Student: The target is an HPF/RaiA family ribosome-associated protein from Betaproteobacteria: MQIKIQIKGLPRAAKLRRLAAHKIDLALARYAHAIQEASIRLDDINGPDRGGVDKLCCVVLRMKDNSILVIEELGSDIAQVIGRVADRLHQSVARQLSRIIGVDRNGIRPSLAASAA

The starting nanobody, numbered sequentially along its chain, is: QVQLQESGGGLVQPGGSLRLSCAASGFISPAASLSWVRQAPGEGREWVSGIEQAFDRTDYADSVKGRFTIARDNVKNTLYLLMDSLKSDDTAVYYCAKSKPYSGGRDLSAIESWGQGTQVTVSS

Co-folded model of the target and the binder:
């Protein structure tokens, strides 16, 4: 699995690169065989205004079957945004793999955390 | 939310060149695909070229490969289509498009925003 990280408009880019690489790599470790490549973008999406919610983390995964998954989060603190993206990656990859396998069996078990839903 | 505006079309002789520009206002996710799509008179829409921004991949329809070049200027937030060696078959309205991340805009049903279009006419 190849990971590309691009950082724009944020201070301490080397530290952020290490944080994002670490968090995202851990989040994807169990799915590494199903993932071809990952693109991670960390942006301050137009610092002219500082409404406080302008730090972006966008992860795009190309799966080995050529399908694409996108997780994108905005927030005021880029480290927290990265953490939320990492947390969502497990769920998103699991759901994508379930669409290939589990939808045929009506098996969307979206974590069973909302089994009543 | 994002507005796309094409410019640079016109009348040109066969073998000539044009540069189309697409200015975007508003936020475009770095995950989005950006593309050019054209529609000749009486025809359906045809994908011409696209950029898959997430992976920095460009691609072209076979009919324009080697003659057209897609480019992006991140500072100006502008997408370009440089068209060389134009033929009468290139006559069409050219649209700039923003789409979901996949396919570089090849899947027209995934296009989220269209420009108004700019006319290109190749005629002797």
């Amino acid at each position: 699995m190849q990971i590309k990280i691009q950082i724009k408009g944020l201070p301490r880019a080397a530290k952020l690169r290490r944080l994002a690489a670490h968090k995202i790599d851990l989040a994807l470790a169990r799915y590494a065989h199903a993932i071809q490549e990952a693109s991670i973008r960390l942006d301050d999406i137009n610092g002219p205004d500082r409404g406080g919610v302008d730090k972006l983390c966008c992860v795009v995964l190309r799966m080995k079957d050529n399908s694409i998954l996108v997780i994108e989060e905005l927030g005021s603190d880029i480290a927290q945004v990265i953490g939320r993206v990492a947390d969502r990656l497990h769920q998103s990859v699991a759901r994508q793999l379930s669409r290939i396998i589990g939808v045929d069996r009506n098996g969307i078990r979206p974590s069973l955390a909302a089994s009543a839903a | 939310q994002v507005q796309l505006q094409e410019s640079g079309g016109g009348l040109v002789q066969p073998g000539g060149s044009l540069r189309l520009s697409c200015a975007a206002s508003g936020f475009i996710s770095p995950a989005a695909s950006l593309s050019w799509v054209r529609q000749a008179p009486g025809e359906g829409r045809e994908w011409v070229s696209g950029i898959e921004q997430a992976f920095d991949r460009t691609d072209y329809a076979d009919s324009v490969k080697g003659r057209f070049t897609i480019a992006r200027d991140n500072v100006k937030n502008t997408l370009y289509l440089l068209m060389d060696s134009l033929k009468s078959d290139d006559t069409a309205v050219y649209y700039c498009a923003k789409s979901k991340p996949y396919s570089g805009g090849r899947d027209l049903s995934a296009i989220e925003s269209w420009g108004q279009g700019t006319q290109v006419t190749v005629s002797s």

Tutor: Every structure and outcome here comes from prediction rather than measurement.

Student: The first candidate changes nanobody Phe27 to Met, Pro30 to Tyr and Phe55 to Lys. Phe27 touches target Ile45, Pro30 rests on target Arg41, Leu56 and Cys58, and Phe55 covers target Glu37, Ala38, Ser39, Val60 and Arg62. Does this strengthen or weaken the complex?

Tutor: It greatly weakens the predicted complex, and no reliable pose emerges. Lysine may replace an aromatic ring poorly, but any of the three could be responsible. The start remains the working design.

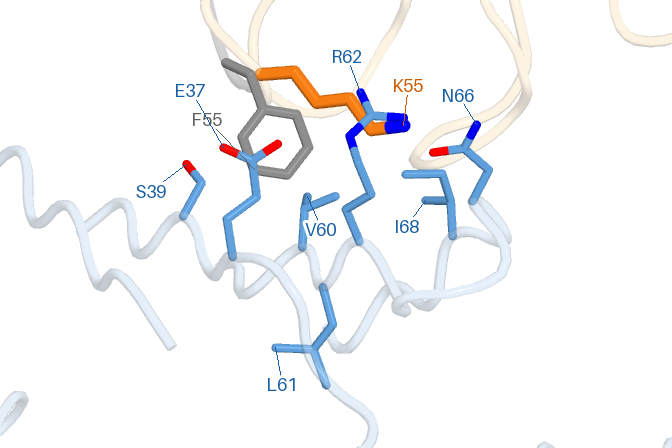
Phe55 to Lys overlaid on the earlier pose, with the old side chain gray, the new orange, and target residues including Glu37, Val60 and Arg62 blue. Throughout, dashed lines are the polar contacts of just the one model drawn; the text counts only contacts that most of the models share.

Student: Nanobody Arg57 forms a salt bridge with target Glu37 near target Arg62, Lys100 has no steady partner, and Tyr102 touches target Ile68. Is a candidate with Arg57 to Lys, Lys100 to Arg and Tyr102 to Thr worse at binding?

Tutor: No, it is predicted to be better, and becomes the working design. Lys57 and Thr102 keep the same partners and Arg100 gains none, so the contacts don't explain the improvement.

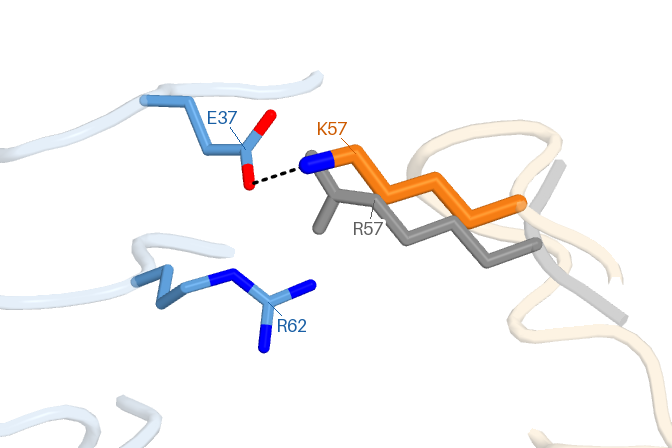
Arg57 to Lys, beside target Glu37 and Arg62.

Student: In CDR2, Gln53 and Ala54 make backbone hydrogen bonds to target Arg41 and Ser39 respectively, while Asp56 engages target Lys4, Gln6 and Arg41. Should I worry that Gln53 to Glu, Ala54 to Thr and Asp56 to His might wreck binding?

Tutor: Yes, binding is predicted to worsen sharply, with no dependable placement. Histidine removes a negative charge beside two basic residues, and branched threonine may crowd the target strand.

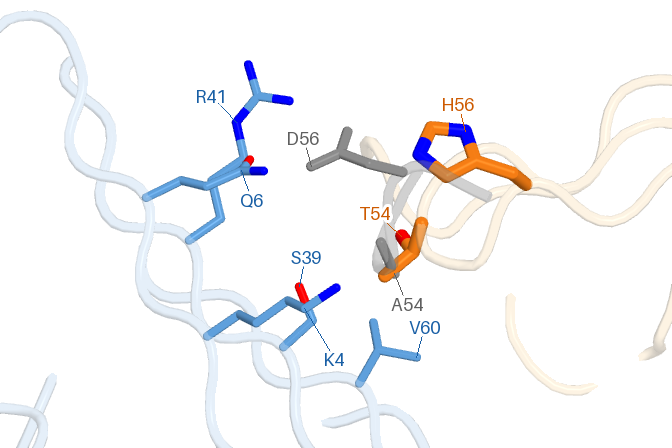
Ala54 to Thr and Asp56 to His, with target Lys4, Ser39 and Arg41.

Student: What about Ser29 to Ile, Phe55 to Arg and Pro101 to Lys? Ser29 hydrogen-bonds to target Glu72, Phe55 lies against target Val60 and Arg62, and Pro101 touches target Ile68. Is the complex stronger or weaker?

Tutor: Much weaker in the prediction, which leaves the pose unresolved. Isoleucine cannot make serine's side-chain hydrogen bond, and the positive charges probably suit these packing sites badly.

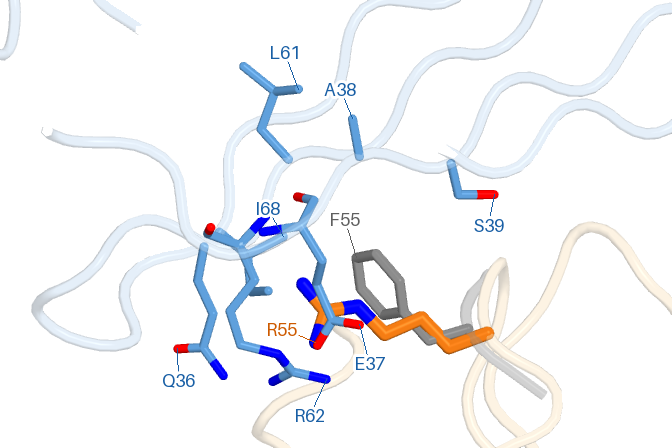
Phe55 to Arg, overlaid on the earlier pose near target Glu37 and Arg62.

Student: Gln53 has its backbone bond to target Arg41, and Pro101 its contact with target Ile68. Do Gln53 to Leu and Pro101 to Ile make a worse binder than the working design?

Tutor: No, a better one is predicted, and both mutations carry forward. Ile101 reaches target Val60 as well as Ile68. Leu53 has no lasting contact, and the salt bridges from Asp56 to target Arg41 and Lys57 to target Glu37 disappear. The added hydrophobic packing may outweigh those losses, though neither mutation is tested alone.

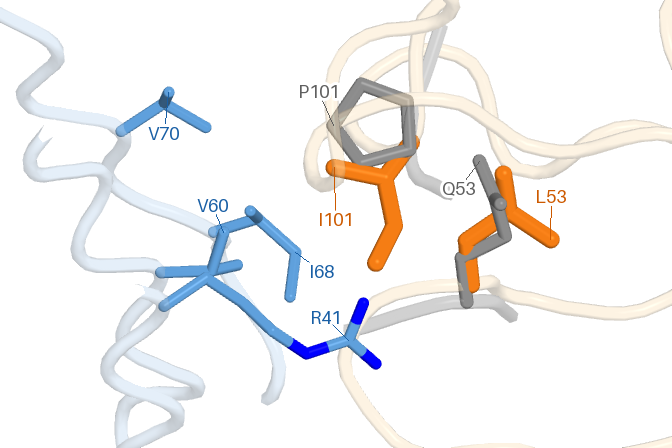
Pro101 to Ile and Gln53 to Leu, with target Arg41, Val60 and Ile68.

Student: Phe27 now touches target Ile45 and Leu56, Ala54 sits against target Ser39 and Val60, and Thr102 meets target Ile68. I'm worried about Phe27 to Met, Ala54 to Tyr and Thr102 to Glu. Should I be?

Tutor: Yes, predicted binding falls steeply, and the nanobody finds no convincing position. Tyrosine may be too large for alanine's place, and glutamate is an unlikely partner for isoleucine.

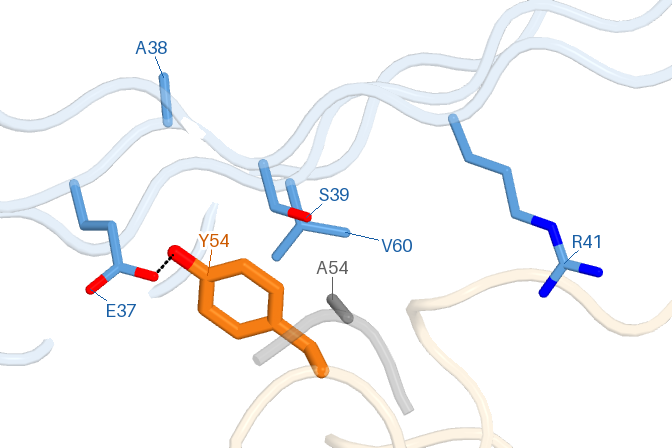
Ala54 to Tyr, near target Ser39, Arg41 and Val60.

Student: Do Ala54 to Gln, beside target Ser39 and Val60, and Thr102 to Trp, beside target Ile68, strengthen or weaken the complex?

Tutor: They weaken the modelled complex severely, leaving no trustworthy contacts to inspect. Both add bulk, so crowding is a plausible cause.

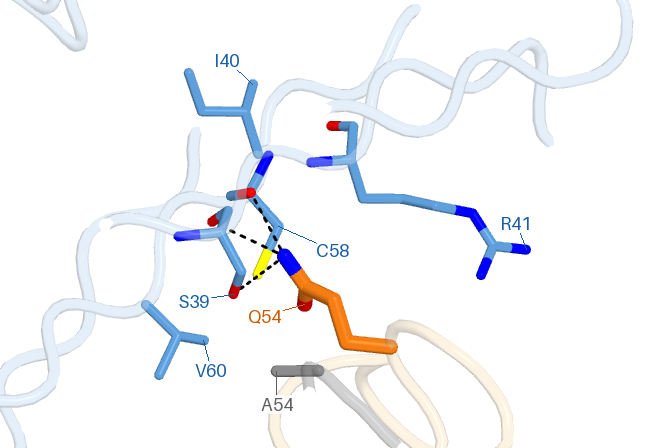
Ala54 to Gln, with target Ser39, Cys58 and Val60.

Student: Take Phe27 to Val, Glu52 to Tyr, Leu53 to Gln and Ala54 to Gln. Phe27 touches target Ile45 and Leu56, Glu52 pairs with target Arg62, Leu53 is free, and Ala54 bonds to target Ser39. Is this candidate worse?

Tutor: Yes, far worse by prediction, without a settled pose. Tyrosine cannot replace the salt bridge, and glutamine at 54 may again be too big.

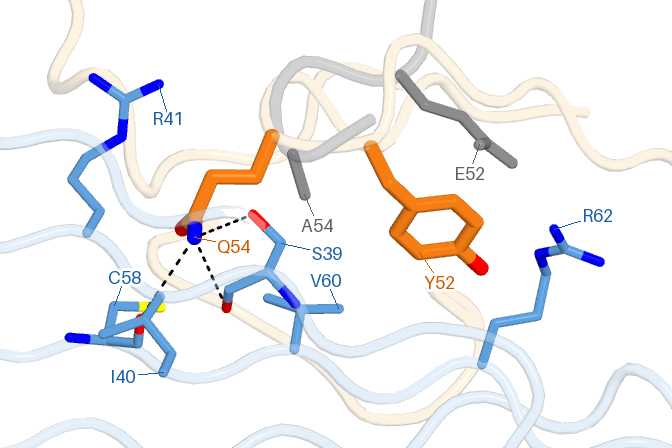
Ala54 to Gln and Glu52 to Tyr, with target Ser39, Val60 and Arg62.

Student: Phe55 spans the target strands carrying Ala38 and Val60, and Asp56 pairs with target Lys4. Could Phe55 to Asp and Asp56 to Leu wreck binding?

Tutor: Yes, binding is expected to suffer badly, and no clear arrangement emerges. The chemistry seems reversed, with charge where a ring packed and a hydrocarbon where a salt bridge formed.

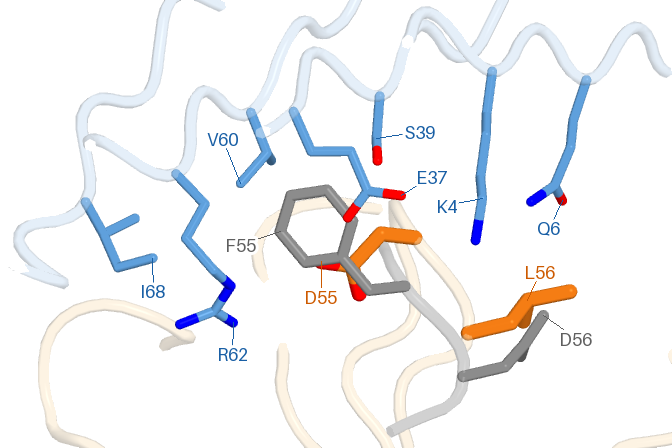
Phe55 to Asp and Asp56 to Leu, with target Lys4, Glu37 and Val60.

Student: Phe27 rests on target Ile45 and Leu56, Ser29 now only grazes target Cys58 and Glu72, and Ala54 bonds to target Ser39. Do Phe27 to Trp, Ser29 to Tyr and Ala54 to Phe strengthen or weaken the complex?

Tutor: They are predicted to weaken it greatly. Trp27 keeps target Ile45, Tyr29 reaches target Leu56, Glu72 and Leu74, and Phe54 spreads across the strands but loses the backbone bond. The nanobody shifts, separating Glu52 from target Arg62 and Phe55 from target Glu37 and Ala38. The new packing apparently cannot repay what it displaces.

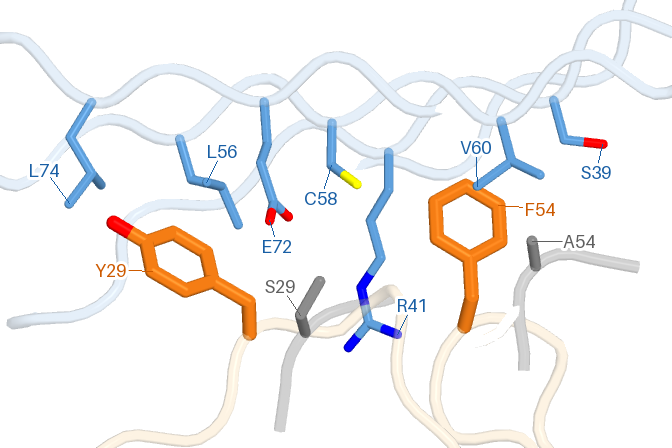
Ala54 to Phe and Ser29 to Tyr, with target Ser39, Val60, Glu72 and Leu74.

Student: Suppose Ser29 to Tyr and Ala54 to Phe come instead with Lys57 to Glu and Ile101 to Leu. Lys57 lies near the like-charged target Arg62, and Ile101 touches target Val60 and Ile68. Is that worse than the working design?

Tutor: Yes, predicted binding is much worse. Glu57 finds no stable partner, and Leu101 keeps only target Val60. Although Phe27 gains target Leu74, the pose moves and Glu52 and Phe55 suffer the same losses, which casts suspicion on the shared aromatic mutations.

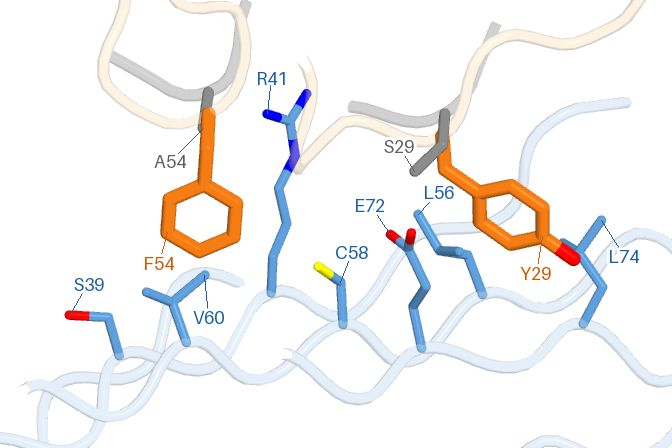
Ala54 to Phe and Ser29 to Tyr near target Ser39, Val60 and Glu72, with the old binder overlaid on the new pose.

Student: Should I worry about Ala54 to Trp, Phe55 to Thr, Lys57 to Tyr and Thr102 to Trp? The first two positions touch target Ser39 and Val60, Lys57 neighbours target Arg62, and Thr102 meets target Ile68.

Tutor: Yes, a large loss of binding is predicted. In a shifted pose, Trp54 makes a backbone bond to target Arg41, Trp102 takes target Val60 from Ile101, and Thr55 and Tyr57 hold nothing steadily. Glu52 and Asp56 lose their salt bridges, suggesting that the bulky rings displace CDR2.

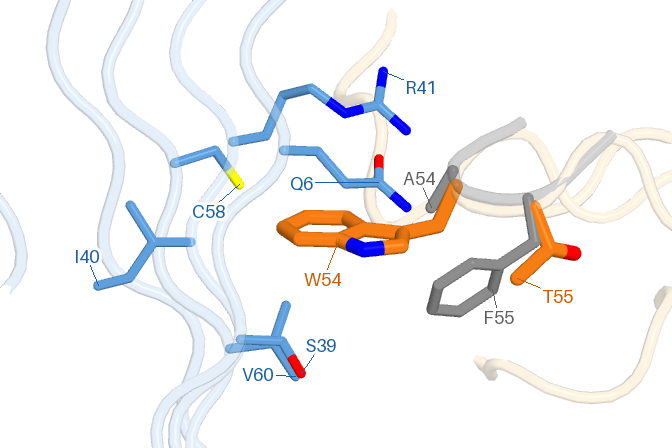
Ala54 to Trp and Phe55 to Thr near target Ser39, Arg41 and Val60, with the old binder overlaid on the new pose.

Student: Ser29 brushes target Glu72, and Phe55's patch includes target Glu37. Do Ser29 to Lys and Phe55 to Glu tighten or loosen the complex?

Tutor: They loosen it drastically in the prediction, leaving its geometry uncertain. Glutamate gives up the ring and may repel target Glu37, whatever attraction lysine offers target Glu72.

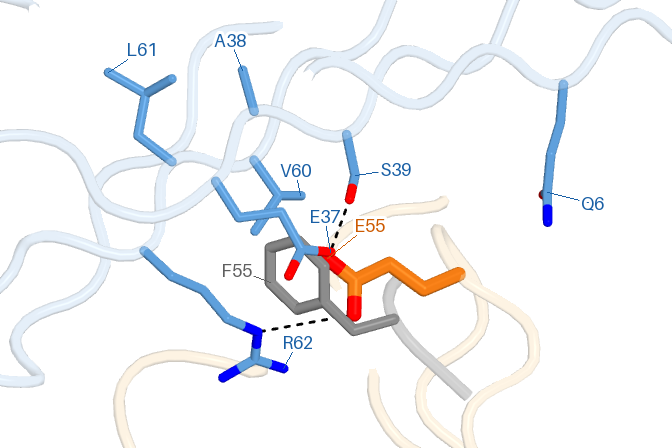
Phe55 to Glu, with target Glu37, Val60 and Arg62.

Student: Ser29, Glu52 and Ala54 meet target Glu72, Arg62 and Ser39 respectively. Is a candidate with Ser29 to Arg, Glu52 to Trp and Ala54 to Gln a worse binder?

Tutor: Yes, it is computed to be far worse, and cannot be placed reliably. Three larger side chains and a lost salt bridge could all contribute.

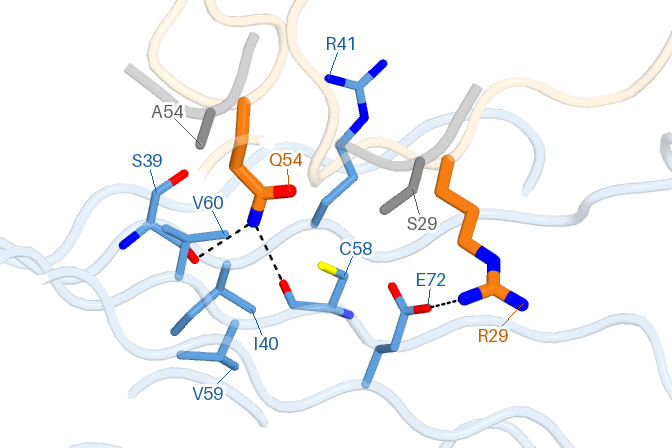
Ala54 to Gln and Ser29 to Arg, with target Ser39, Cys58 and Glu72.

Student: Glu52 and Phe55 both contact target Arg62, Leu53 has no partner, and Thr102 touches target Ile68. Might Glu52 to Asp, Leu53 to Tyr, Phe55 to Met and Thr102 to Asp ruin binding?

Tutor: Yes, expected binding drops heavily, with no credible pose. Aspartate at 52 keeps the charge but may lack reach, while methionine stays hydrophobic but lacks a flat face. The four effects cannot be separated.

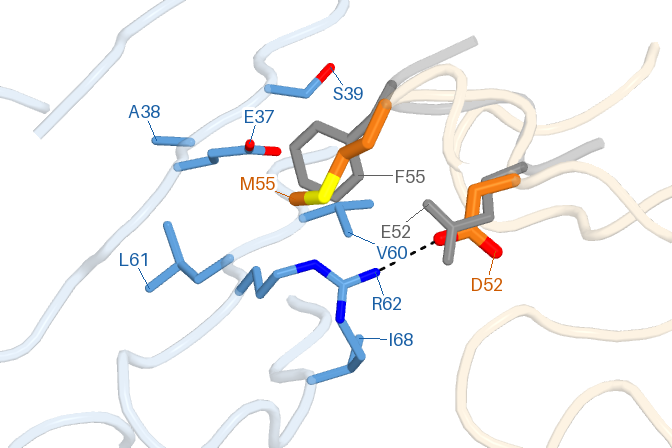
Phe55 to Met and Glu52 to Asp, with target Glu37, Val60 and Arg62.

Student: Do Phe27 to Pro and Phe55 to Gln strengthen or weaken the complex? The first ring lies on target Ile45 and Leu56, the second across the patch around target Val60.

Tutor: They weaken it greatly, according to the prediction, and no definite pose remains. Removing both rings probably strips packing from CDR1 and CDR2 together.

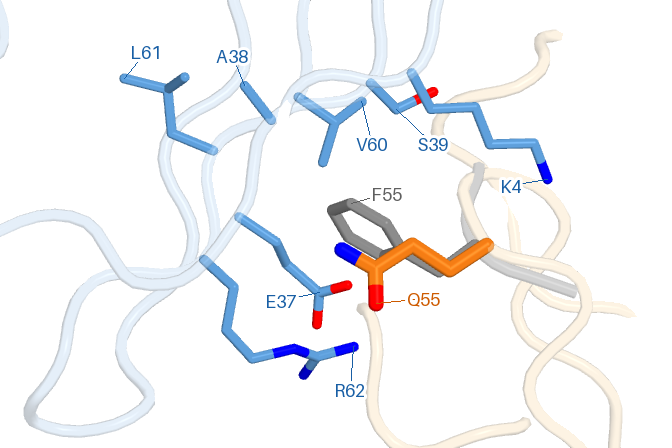
Phe55 to Gln, overlaid on the earlier pose near target Glu37, Val60 and Arg62.

Student: Consider Ser33 to Ile in CDR1, with Gly104 to Asn, Gly105 to Pro and Ala110 to Leu in CDR3. None of the old residues steadily touches the target. Is this candidate worse?

Tutor: No, it is predicted to bind better, and becomes the working design. The new residues make no steady contacts either, and Thr102 leaves target Ile68, so their contacts offer no explanation. Replacing two glycines might stiffen CDR3, but that is conjecture.

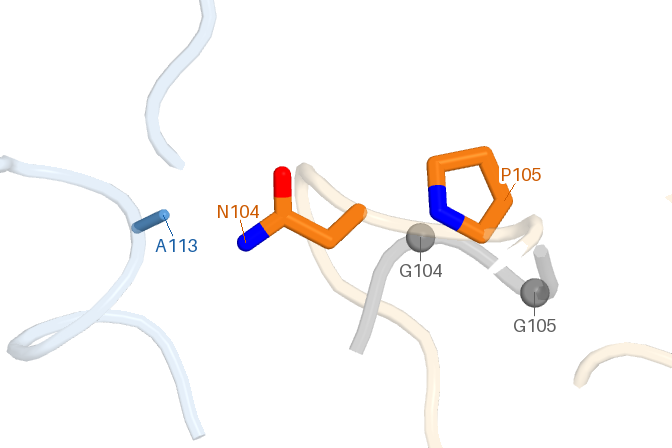
Gly104 to Asn and Gly105 to Pro with target Ala113, the old binder overlaid on the new pose.

Student: Phe27 touches target Ile45 and Leu56, and Ala31 touches target Val70. Should Phe27 to Leu and Ala31 to Leu worry me?

Tutor: Yes, binding is predicted to be much poorer. Leu31 adds target Cys58, Lys57 regains target Glu37, and nanobody Ser103 bonds to target Asn66. However, Leu27 disengages, Pro30 loses target Leu56 and Cys58, and Asp56 loses target Lys4. CDR1 seems to need the proper shapes as well as hydrophobicity.

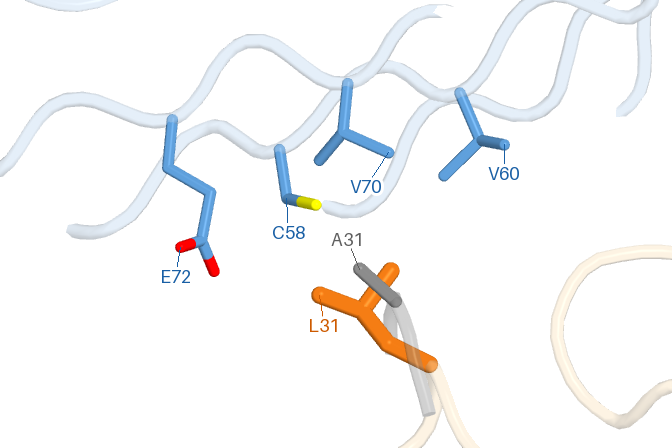
Ala31 to Leu, with target Cys58, Val60, Val70 and Glu72.

Student: Which design is best overall?

Tutor: The one carrying Ser33 to Ile, Gln53 to Leu, Arg57 to Lys, Lys100 to Arg, Pro101 to Ile, Tyr102 to Thr, Gly104 to Asn, Gly105 to Pro and Ala110 to Leu. Its interface is confidently modelled, and its predicted binding is far better than the start's: QVQLQESGGGLVQPGGSLRLSCAASGFISPAAILSWVRQAPGEGREWVSGIELAFDKTDYADSVKGRFTIARDNVKNTLYLLMDSLKSDDTAVYYCAKSRITSNPRDLSLIESWGQGTQVTVSS

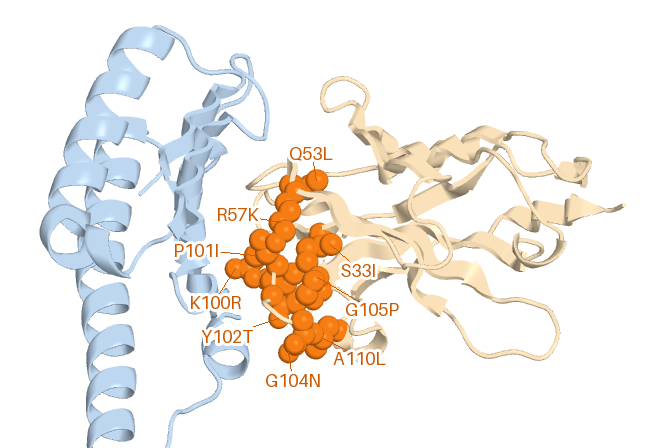
The final complex, with the target pale blue, the binder pale orange and side chains that differ from the start as orange spheres.

Student: So what does this target want from a binder?

Tutor: The predictions favor close packing on its strands, supported by salt bridges. In CDR2, that means small Ala54, with its backbone bond to target Ser39, and aromatic Phe55 across target Glu37, Ala38, Ser39, Val60 and Arg62. Acidic Glu52 and Asp56 pair with target Arg62 and Lys4.

In CDR1, they favor Phe27 on target Ile45 and Leu56, compact Pro30 and Ala31 against the strands, and Ser29 hydrogen-bonding to target Glu72. In CDR3, hydrophobic Ile101 covers target Val60 and Ile68, and Arg100 pairs with target Glu72 in the final model.

Because the mutations come in groups, each preference is an inference. Still, the predictions argue against enlarging Ala54, replacing Phe27 or Phe55, or giving up Glu52 or Asp56. They favor keeping that core intact while adjusting its neighbours and CDR3.